Engineer: The target is Immunity protein 43 domain-containing protein, from Enterobacterales.
Target sequence: MKLYSLESQINSGGDVIDISDPKGRISSYFIWSEGNGSFLNFMTPHGVAQKKIRYSDVSELDFLSANIGVPIFSEKAMNEIDDFIPGKLEWYKIIISCEGRDVACNLCKVNRYLSLIDKDKSFFRVLSDGEKILSKAVYKDTFEDDFIIARDVDFKERLVVSQSFVDFCHSKNLKINFDSPV
Starting binder, a 63-residue minibinder: MSREEQLQEALEQLKRFFKTDKNAERPDQSYRERYRQLVDREDRRELQSVYSRFVRKLRLAEQ

The predicted pose of the binder on its target:
Amino acid sequence: MKLYSLESQINSGGDVIDISDPKGRISSYFIWSEGNGSFLNFMTPHGVAQKKIRYSDVSELDFLSANIGVPIFSEKAMNEIDDFIPGKLEWYKIIISCEGRDVACNLCKVNRYLSLIDKDKSFFRVLSDGEKILSKAVYKDTFEDDFIIARDVDFKERLVVSQSFVDFCHSKNLKINFDSPV
Amino acid sequence: MSREEQLQEALEQLKRFFKTDKNAERPDQSYRERYRQLVDREDRRELQSVYSRFVRKLRLAEQ
């Protein structure tokens, strides 16, 4: 089963959306499913587009990359993907500031965690405090269960989509790029 | 300095920087500059992972 990473169509030297997460509540909830998300009833997440991102990128593209590992989908893309896999994703409004203007998009919470990483073939980096991070991901070839979109159970920042997710997005002309792992 | 050494230093520097400032919004300029210096997409995903984990640790430390 071939897997892909989500990529934005912005090719401006790695600029991303800077999501404001000073208390870590967004990362903890969306990536690690920590907490219950009740804070989202009292605040709307905000992000700022980095310098070379144009308003047209934010308003017209269907996927945007962020400083944290949480997908940002347009309203169109979020609705189409929900129709494709109904009830499998959660999403919450995010406001993105770009060139003095605001655009509403969706932060997507992927709740499926699977053992995706081939730990024998992957490469890791050990930081000075002993924390182990994934430096080059090699994914397993076979899985017990089919899936459309999932995070890795051990390295939850890593999110992948299946070939059928890619084919669906292409069939709907969604402006999303896909990168083959490795 | 090799690309791998540049990435390792950027990750350690970002992690150390955020440990001394609980408001992650102020350190995001350093993140942006380090991110822009990286060309390889996998290196960028690695830095994104480090940033995600660091921000999560700020929440856990406050509890």
């Amino acid at each position: 089963m071939k897997l892909y990473s989500l990529e934005s169509q912005i090719n401006s030297g790695g600029d991303v959306i800077d999501i404001s997460d000073p208390k870590g509540r967004i990362s903890s909830y969306f990536i690690w499913s920590e907490g219950n998300g009740s804070f989202l009833n009292f605040m709307t997440p905000h992000g700022v587009a980095q310098k070379k991102i144009r308003y047209s990128d934010v308003s017209e593209l269907d996927f945007l990359s962020a400083n944290i590992g949480v997908p940002i989908f347009s309203e169109k893309a979020m609705n189409e993907i929900d129709d494709f896999i109904p009830g499998k994703l959660e999403w919450y409004k995010i406001i993105i500031s770009c060139e003095g203007r605001d655009v509403a998009c969706n932060l997507c919470k992927v709740n499926r965690y699977l053992s995706l990483i081939d730990k024998d073939k992957s490469f890791f980096r050990v930081l000075s405090d002993g924390e182990k991070i994934l430096s080059k991901a090699v994914y397993k070839d076979t899985f017990e269960d089919d899936f459309i979109i999932a995070r890795d159970v051990d390295f939850k920042e890593r999110l992948v989509v299946s070939q059928s997710f890619v084919d669906f997005c292409h069939s709907k002309n969604l402006k999303i790029n896909f990168d083959s792992p490795v | 300095m090799s690309r791998e050494e540049q990435l390792q230093e950027a990750l350690e520097q970002l992690k150390r920087f955020f440990k001394t400032d609980k408001n992650a919004e102020r350190p995001d300029q350093s993140y942006r500059e380090r991110y822009r210096q990286l060309v390889d997409r996998e290196d960028r995903r690695e830095l994104q992972s480090v940033y995600s984990r660091f921000v999560r640790k700020l929440r856990l430390a406050e509890q």

Analyst: Every structure and every verdict on binding here is computed from predicted models; nothing has been measured.

Engineer: The first step is a single substitution in the binder's helix 3, E to Q at position 42. What does it do?

Analyst: The modelled interface improves, so Q42 is carried forward into the reference. In the starting design, E42 forms a salt bridge with the target's R158 and hydrogen-bonds to the backbone of A137. Q42 gives up the salt bridge but keeps the backbone hydrogen bond, and it now packs against the target's K136 and V182. A likely reason is that a neutral amide can hydrogen-bond here without placing a full charge beside V182.

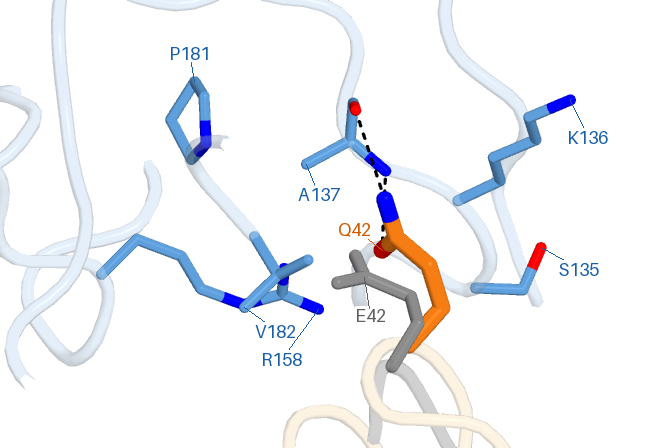
E to Q at position 42, with the old side chain in gray, the new one in orange and target residues, including S135, K136, A137, R158 and V182, in blue. Throughout, dashed lines are the polar contacts of just the one model drawn; some don't hold up in repeat predictions, and the text doesn't count them.

Engineer: Next, two substitutions together: E to K at position 4 in helix 1, and R to K at position 56 in helix 3. Both leave a lysine. How does the pair fare?

Analyst: Predicted affinity decreases sharply, and the reference stays as it was. E4 makes only slight contact with the target's R125, whereas R56 packs against W32 and forms a salt bridge with E34. With both lysines in place, the model no longer settles on a trustworthy pose, so there are no new contacts to interpret. K4 would put a positive charge near R125, which may hurt, but the two changes came together and neither can be blamed alone.

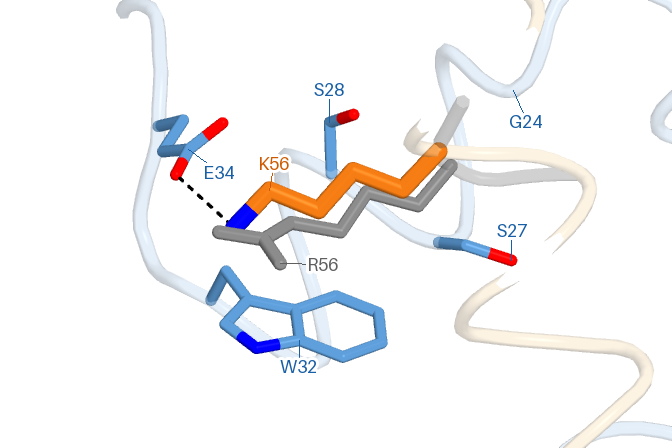
R to K at position 56, with the target's S28, W32 and E34 among the residues drawn.

Engineer: Another pair: K to E at position 15 in helix 1, and R to W at position 59, near the end of helix 3. What is the prediction?

Analyst: The predicted effect is positive, and both substitutions join the reference. Position 15 hydrogen-bonds to the target's S128 before and after, so its role hardly changes. At position 59, the backbone keeps its hydrogen bond with the backbone of K23, while the side chain goes from packing on G24 and R25 to covering S28, E34 and G35 as well. The larger aromatic surface of tryptophan probably accounts for that wider contact. Whether it also accounts for the gain is unproven, since E15 arrived with it.

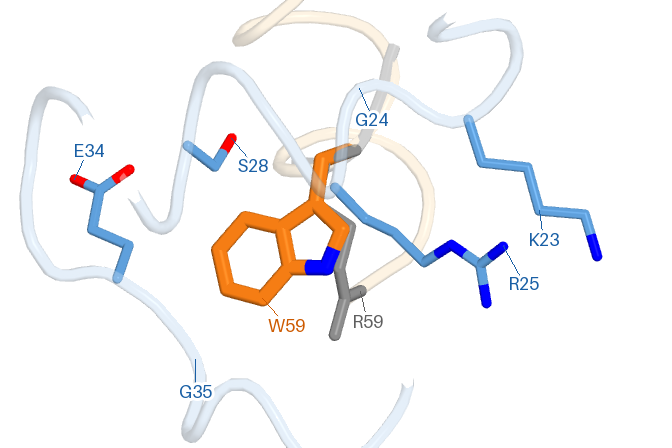
R to W at position 59, beside the target's K23, G24, R25, S28, E34 and G35.

Engineer: Now E to M at position 25 in helix 2, with L to W at position 58 in helix 3. Does more hydrophobic surface pay off here too?

Analyst: No, the modelled interface deteriorates, and neither substitution is kept. E25 packs on the target's P22, but M25 finds no lasting contact. L58 only grazes P22 and K23, and W58 does no better, touching P22 alone. Elsewhere, the binder's R36 loses its salt bridge with the target's D15. The inference is that added hydrophobic bulk brings little when it doesn't reach the target, though the pair can't be separated.

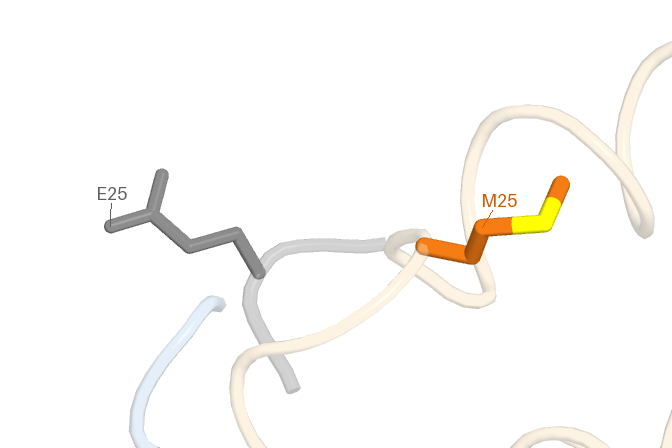
E to M at position 25, with the old binder laid onto the new pose and no target residue close enough to be drawn.

Engineer: Back to the middle of helix 3, with E to I at position 46. That swaps a charge for a greasy side chain. What happens?

Analyst: This one is predicted to be beneficial, and I46 enters the reference. E46 has a salt bridge with the target's R125 and packs on R125, I133 and S135. I46 keeps only the packing on S135, while the neighbouring Q42 gains contact with S135 and loses its hydrogen bond to the backbone of A137. On a simple count, that looks like a loss. One possible reason is that isoleucine has no charge to strip of water when the surfaces meet, but the contacts themselves don't explain the gain.

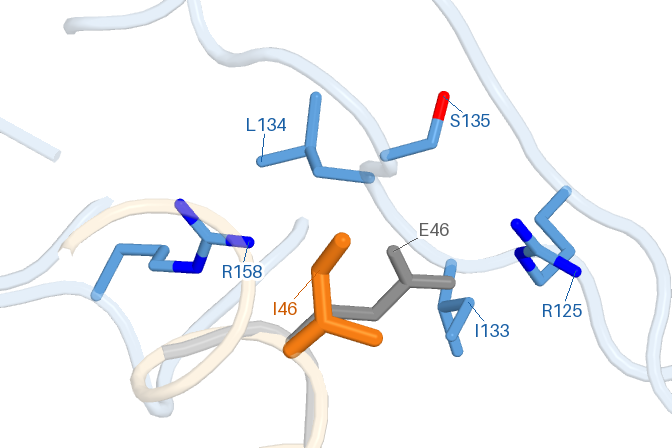
E to I at position 46, with the target's R125, I133, L134, S135 and R158 drawn.

Engineer: Position 56 again, this time R to F and on its own. Could an aromatic ring suit the spot beside W32?

Analyst: Not in this reference: predicted affinity falls steeply, and R56 stays. The arginine's packing on the target's W32 and its salt bridge with E34 are the contacts at stake. Phenylalanine can't form that salt bridge, which may matter, but the model again fails to converge on a believable pose, so how F56 would sit is unknown.

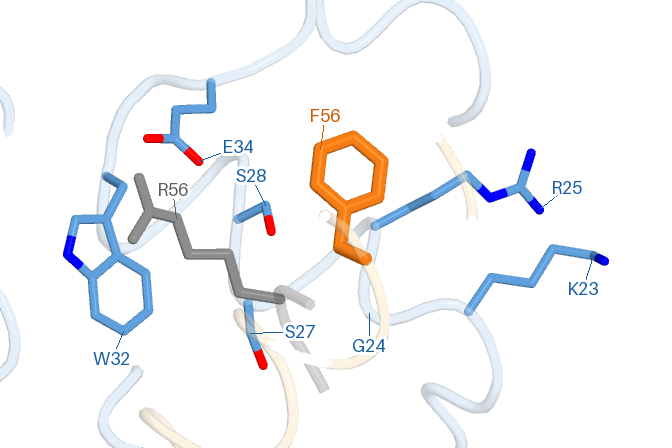
R to F at position 56, with the target's R25, S28, W32 and E34 among the residues drawn.

Engineer: Near the start of helix 3, R to G at position 44. What does removing that side chain do?

Analyst: It is predicted to be deleterious, so R44 remains. The arginine packs on the target's G13 and hydrogen-bonds to its backbone; G44 has no steady contact at all. The simplest inference is that glycine has no side chain with which to reach G13. The loss spreads, too: the binder's Y35 no longer packs on G14 and V16, and V55 leaves S27, although S49 gains a hydrogen bond to E157.

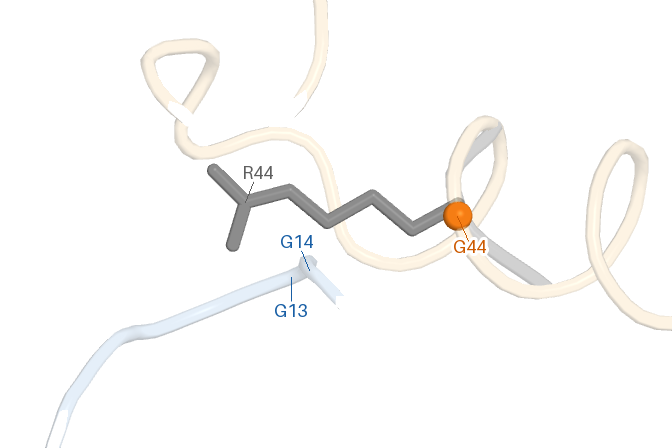
R to G at position 44, beside the target's G13 and G14.

Engineer: A pair next: D to M at position 28 in helix 2, and R to K at position 41 in helix 3. Is the result better or worse?

Analyst: Better: predicted affinity increases, and both substitutions are carried forward. D28 has no steady contact, and M28 only brushes the target's I19 and N67. R41 makes salt bridges with E7 and D179, packs on V182 and hydrogen-bonds to S180. K41 keeps both salt bridges and the V182 contact but loses the S180 hydrogen bonds in this model. Keeping a positive charge probably preserves the main role of position 41. Which change brings the gain is unresolved; the binder's N23 and A24 also settle onto P22.

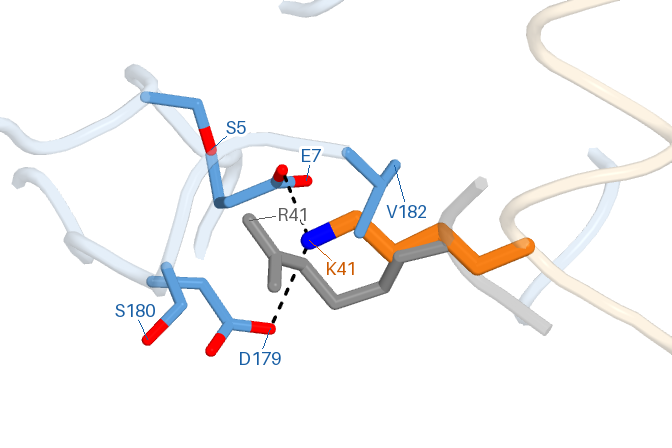
R to K at position 41, near the target's S5, E7, D179, S180 and V182.

Engineer: In the middle of helix 3, S to A at position 49 removes one hydroxyl. Does the model notice?

Analyst: Hardly. The substitution is predicted to be neutral, and S49 stays. The serine hydrogen-bonds to the target's E157 and packs on it; A49 keeps the packing alone. That hydrogen bond therefore seems to contribute little, perhaps because the small side chain still fits against E157 either way.

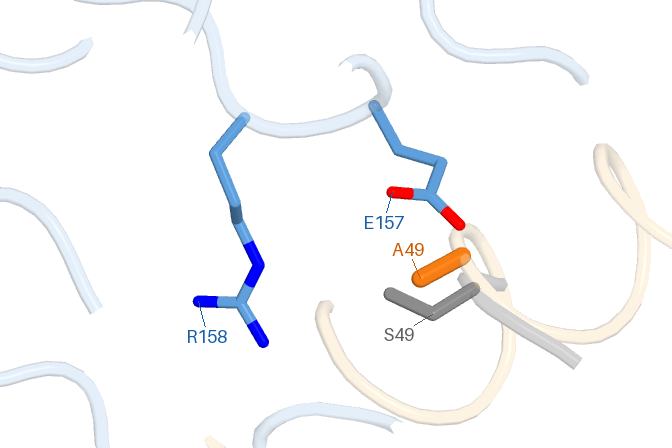
S to A at position 49, beside the target's E157 and R158.

Engineer: Position 41 once more, now K to H. Is lysine's charge essential there?

Analyst: Apparently not, as predicted affinity is essentially unchanged, though K41 is retained. Lysine's salt bridges with the target's E7 and D179 disappear, and H41 makes only light contact with those two and V182. Histidine is often uncharged near neutral pH, which fits the lost salt bridges. Why losing them costs nothing is not something the contacts explain.

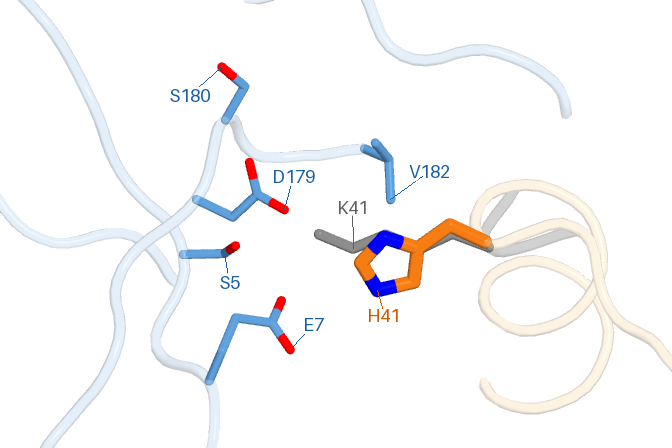
K to H at position 41, near the target's S5, E7, D179, S180 and V182.

Engineer: Two at once: R to H at position 32 in helix 2, and Q to S at position 42 in helix 3. Where does that land?

Analyst: On level terms with the reference, which keeps R32 and Q42. R32 has a salt bridge with the target's D18 and packs on Q50. H32 hydrogen-bonds to D18 instead and packs on D18, Q50 and K51. Q42 hydrogen-bonds to the backbone of S135 and packs on S135 and K136, while the shorter S42 only packs on V182. H32 can probably stand in for arginine because it is still able to hydrogen-bond to D18. Since the two were tested together, a small gain at one could hide a small loss at the other.

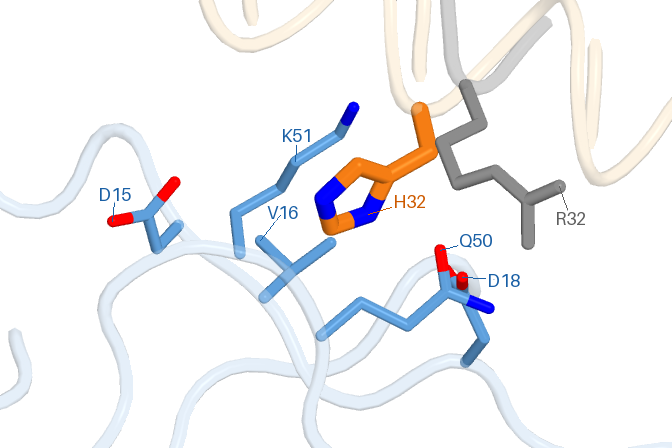
R to H at position 32, with the target's D15, V16, D18, Q50 and K51 drawn.

Engineer: Another helix 3 pair: R to E at position 45 and Q to K at position 48. One reverses a charge and the other adds one. What is the verdict?

Analyst: The modelled interface improves, and E45 and K48 both enter the reference. R45 packs on the target's R158 and V182, yet it sits close to R158 with the same charge. E45 keeps the packing and turns that clash into a salt bridge. Q48 lightly touches a stretch from A66 to G69, and K48 packs more firmly on N67 and I68. Swapping repulsion for attraction at R158 is a sound likely reason, but K48 may share the credit.

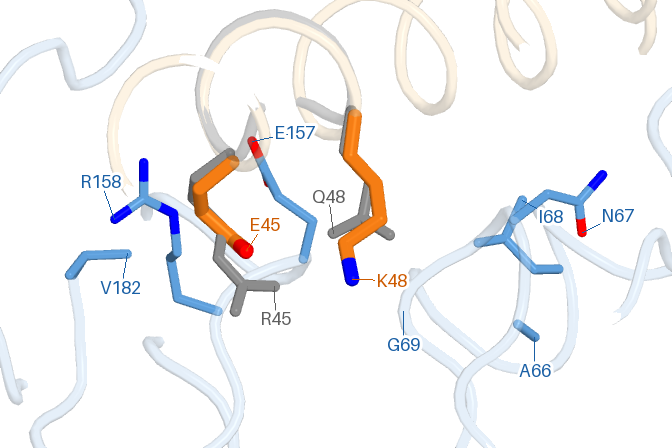
R to E at position 45 and Q to K at position 48, with the target's N67, I68, R158 and V182 among the residues drawn.

Engineer: In the loop before helix 2, A to I at position 24. Does a larger side chain help against P22?

Analyst: The predicted effect is negligible, and A24 stays. Alanine packs on the target's P22 and shares a backbone-to-backbone hydrogen bond with it. I24 still packs there but loses that hydrogen bond, and the neighbouring N23 lets go of P22. Extra hydrophobic bulk may be offsetting the lost contacts.

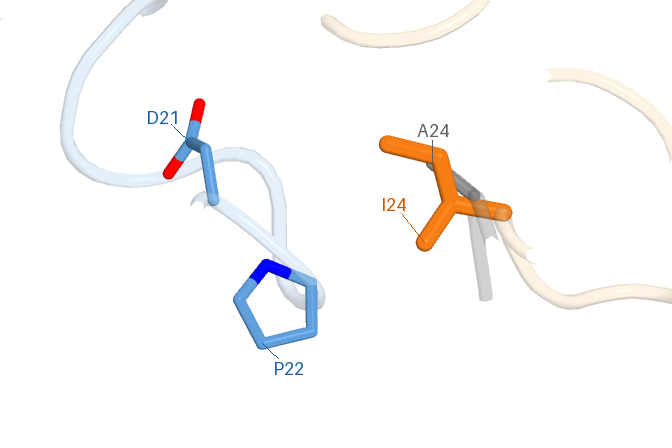
A to I at position 24, beside the target's D21 and P22.

Engineer: Two leucines in helix 3: S to L at position 52 and F to L at position 54. Do they change anything?

Analyst: Not measurably in the prediction, which rates the pair neutral; S52 and F54 remain. S52 packs on the target's W32, whereas L52 packs on I31 and I68. Position 54 has no steady contact with either residue. Leucine's larger hydrophobic side chain plausibly favors I31 and I68, but K48 loses its packing on I68 and Y35 its packing on G14, which may cancel the benefit.

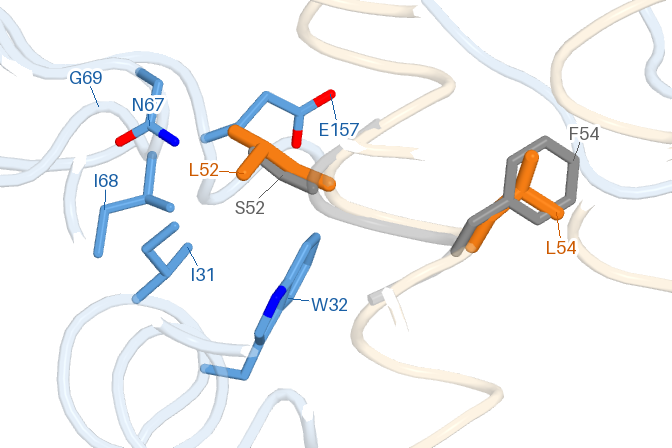
S to L at position 52 and F to L at position 54, with the target's I31, W32 and I68 among the residues drawn.

Engineer: R to F at position 56 returns, now against the updated reference. Is the outcome the same as before?

Analyst: No. This time it is predicted to be neutral, though R56 still stays. The model now gives a clear pose, in which F56 packs on the target's S28, W32 and E34 in place of the arginine's W32 packing and E34 salt bridge. Aromatic contact with W32 may make up for the lost charge. The reference has since gained M28, K41, E45 and K48, but the contacts don't show why the same substitution is now tolerated.

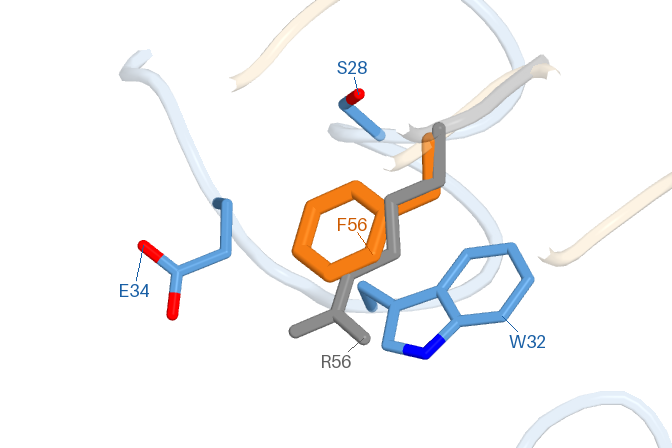
R to F at position 56, beside the target's S28, W32 and E34.

Engineer: And S to L at position 52 by itself, without the change at 54?

Analyst: Predicted affinity again holds steady, and S52 is kept. L52 makes the same exchange as before, W32 for I31 and I68. Around it, the binder's K48 and Y51 lose packing on I68, and V50 loses packing on L127, while R53 gains contacts with E131 and the backbone of D154. The likely reading is that leucine's added contact is paid for by its neighbours.

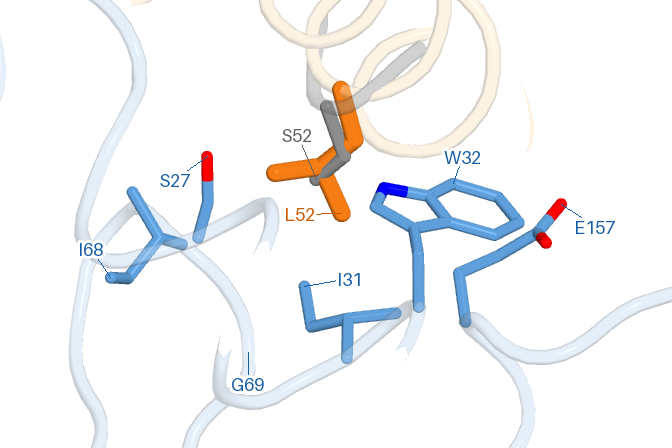
S to L at position 52, with the target's I31, W32, I68 and E157 among the residues drawn.

Engineer: Which design comes out on top overall?

Analyst: The reference set when E45 and K48 came in. Relative to the start it carries K15E, D28M, R41K, E42Q, R45E, E46I, Q48K and R59W, and its predicted affinity is far higher.
Best design: MSREEQLQEALEQLERFFKTDKNAERPMQSYRERYRQLVDKQDREILKSVYSRFVRKLWLAEQ

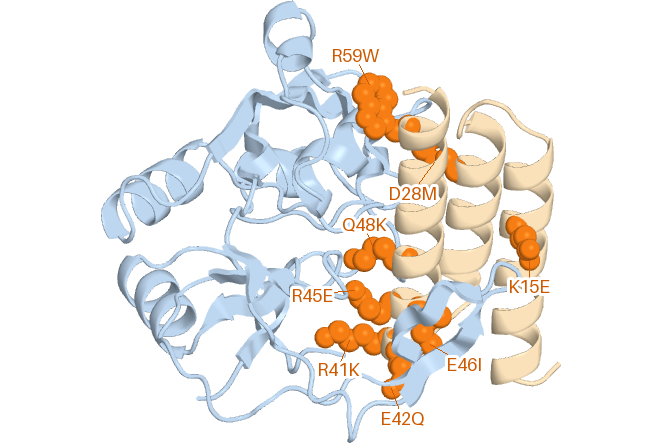
The whole final complex, with the target in pale blue, the binder in pale orange and the side chains that differ from the start as orange spheres.

Engineer: So what does this target want from a binder?

Analyst: The predictions favor a helix 3 that carries most of the interface, with side chains matched to each patch of the target. Where the target is acidic, basic residues fit: K41 faces E7 and D179, R53 faces E131 and E157, and K57 faces D129 and E131. Positions 53 and 57 were never varied, and histidine at 41 is tolerated, so that charge is helpful in the model rather than proven essential. Beside the target's R158, an acidic residue at 45 looks better than a basic one, though K48 came with it.

Near S135, position 46 favors isoleucine over glutamate, and position 42 favors neutral glutamine over glutamate. At 59, a broad aromatic over G24, R25 and S28 looks favorable, with the doubt that E15 arrived alongside. Position 44 needs a side chain that reaches G13, as arginine does and glycine can't. At 56, arginine is the safest choice against W32 and E34: phenylalanine fails in one reference and is neutral in another, and lysine was tried only alongside a change at position 4.

Positions 24, 49 and 52 tolerate the changes tried, so they offer freedom more than gain. What the predictions advise against is placing like charges together, cutting away a side chain that makes contact, and adding hydrophobic bulk where it can't reach the target, as the pair at 25 and 58 suggests. Counting contacts isn't enough either: I46 makes fewer than E46 and still comes out ahead.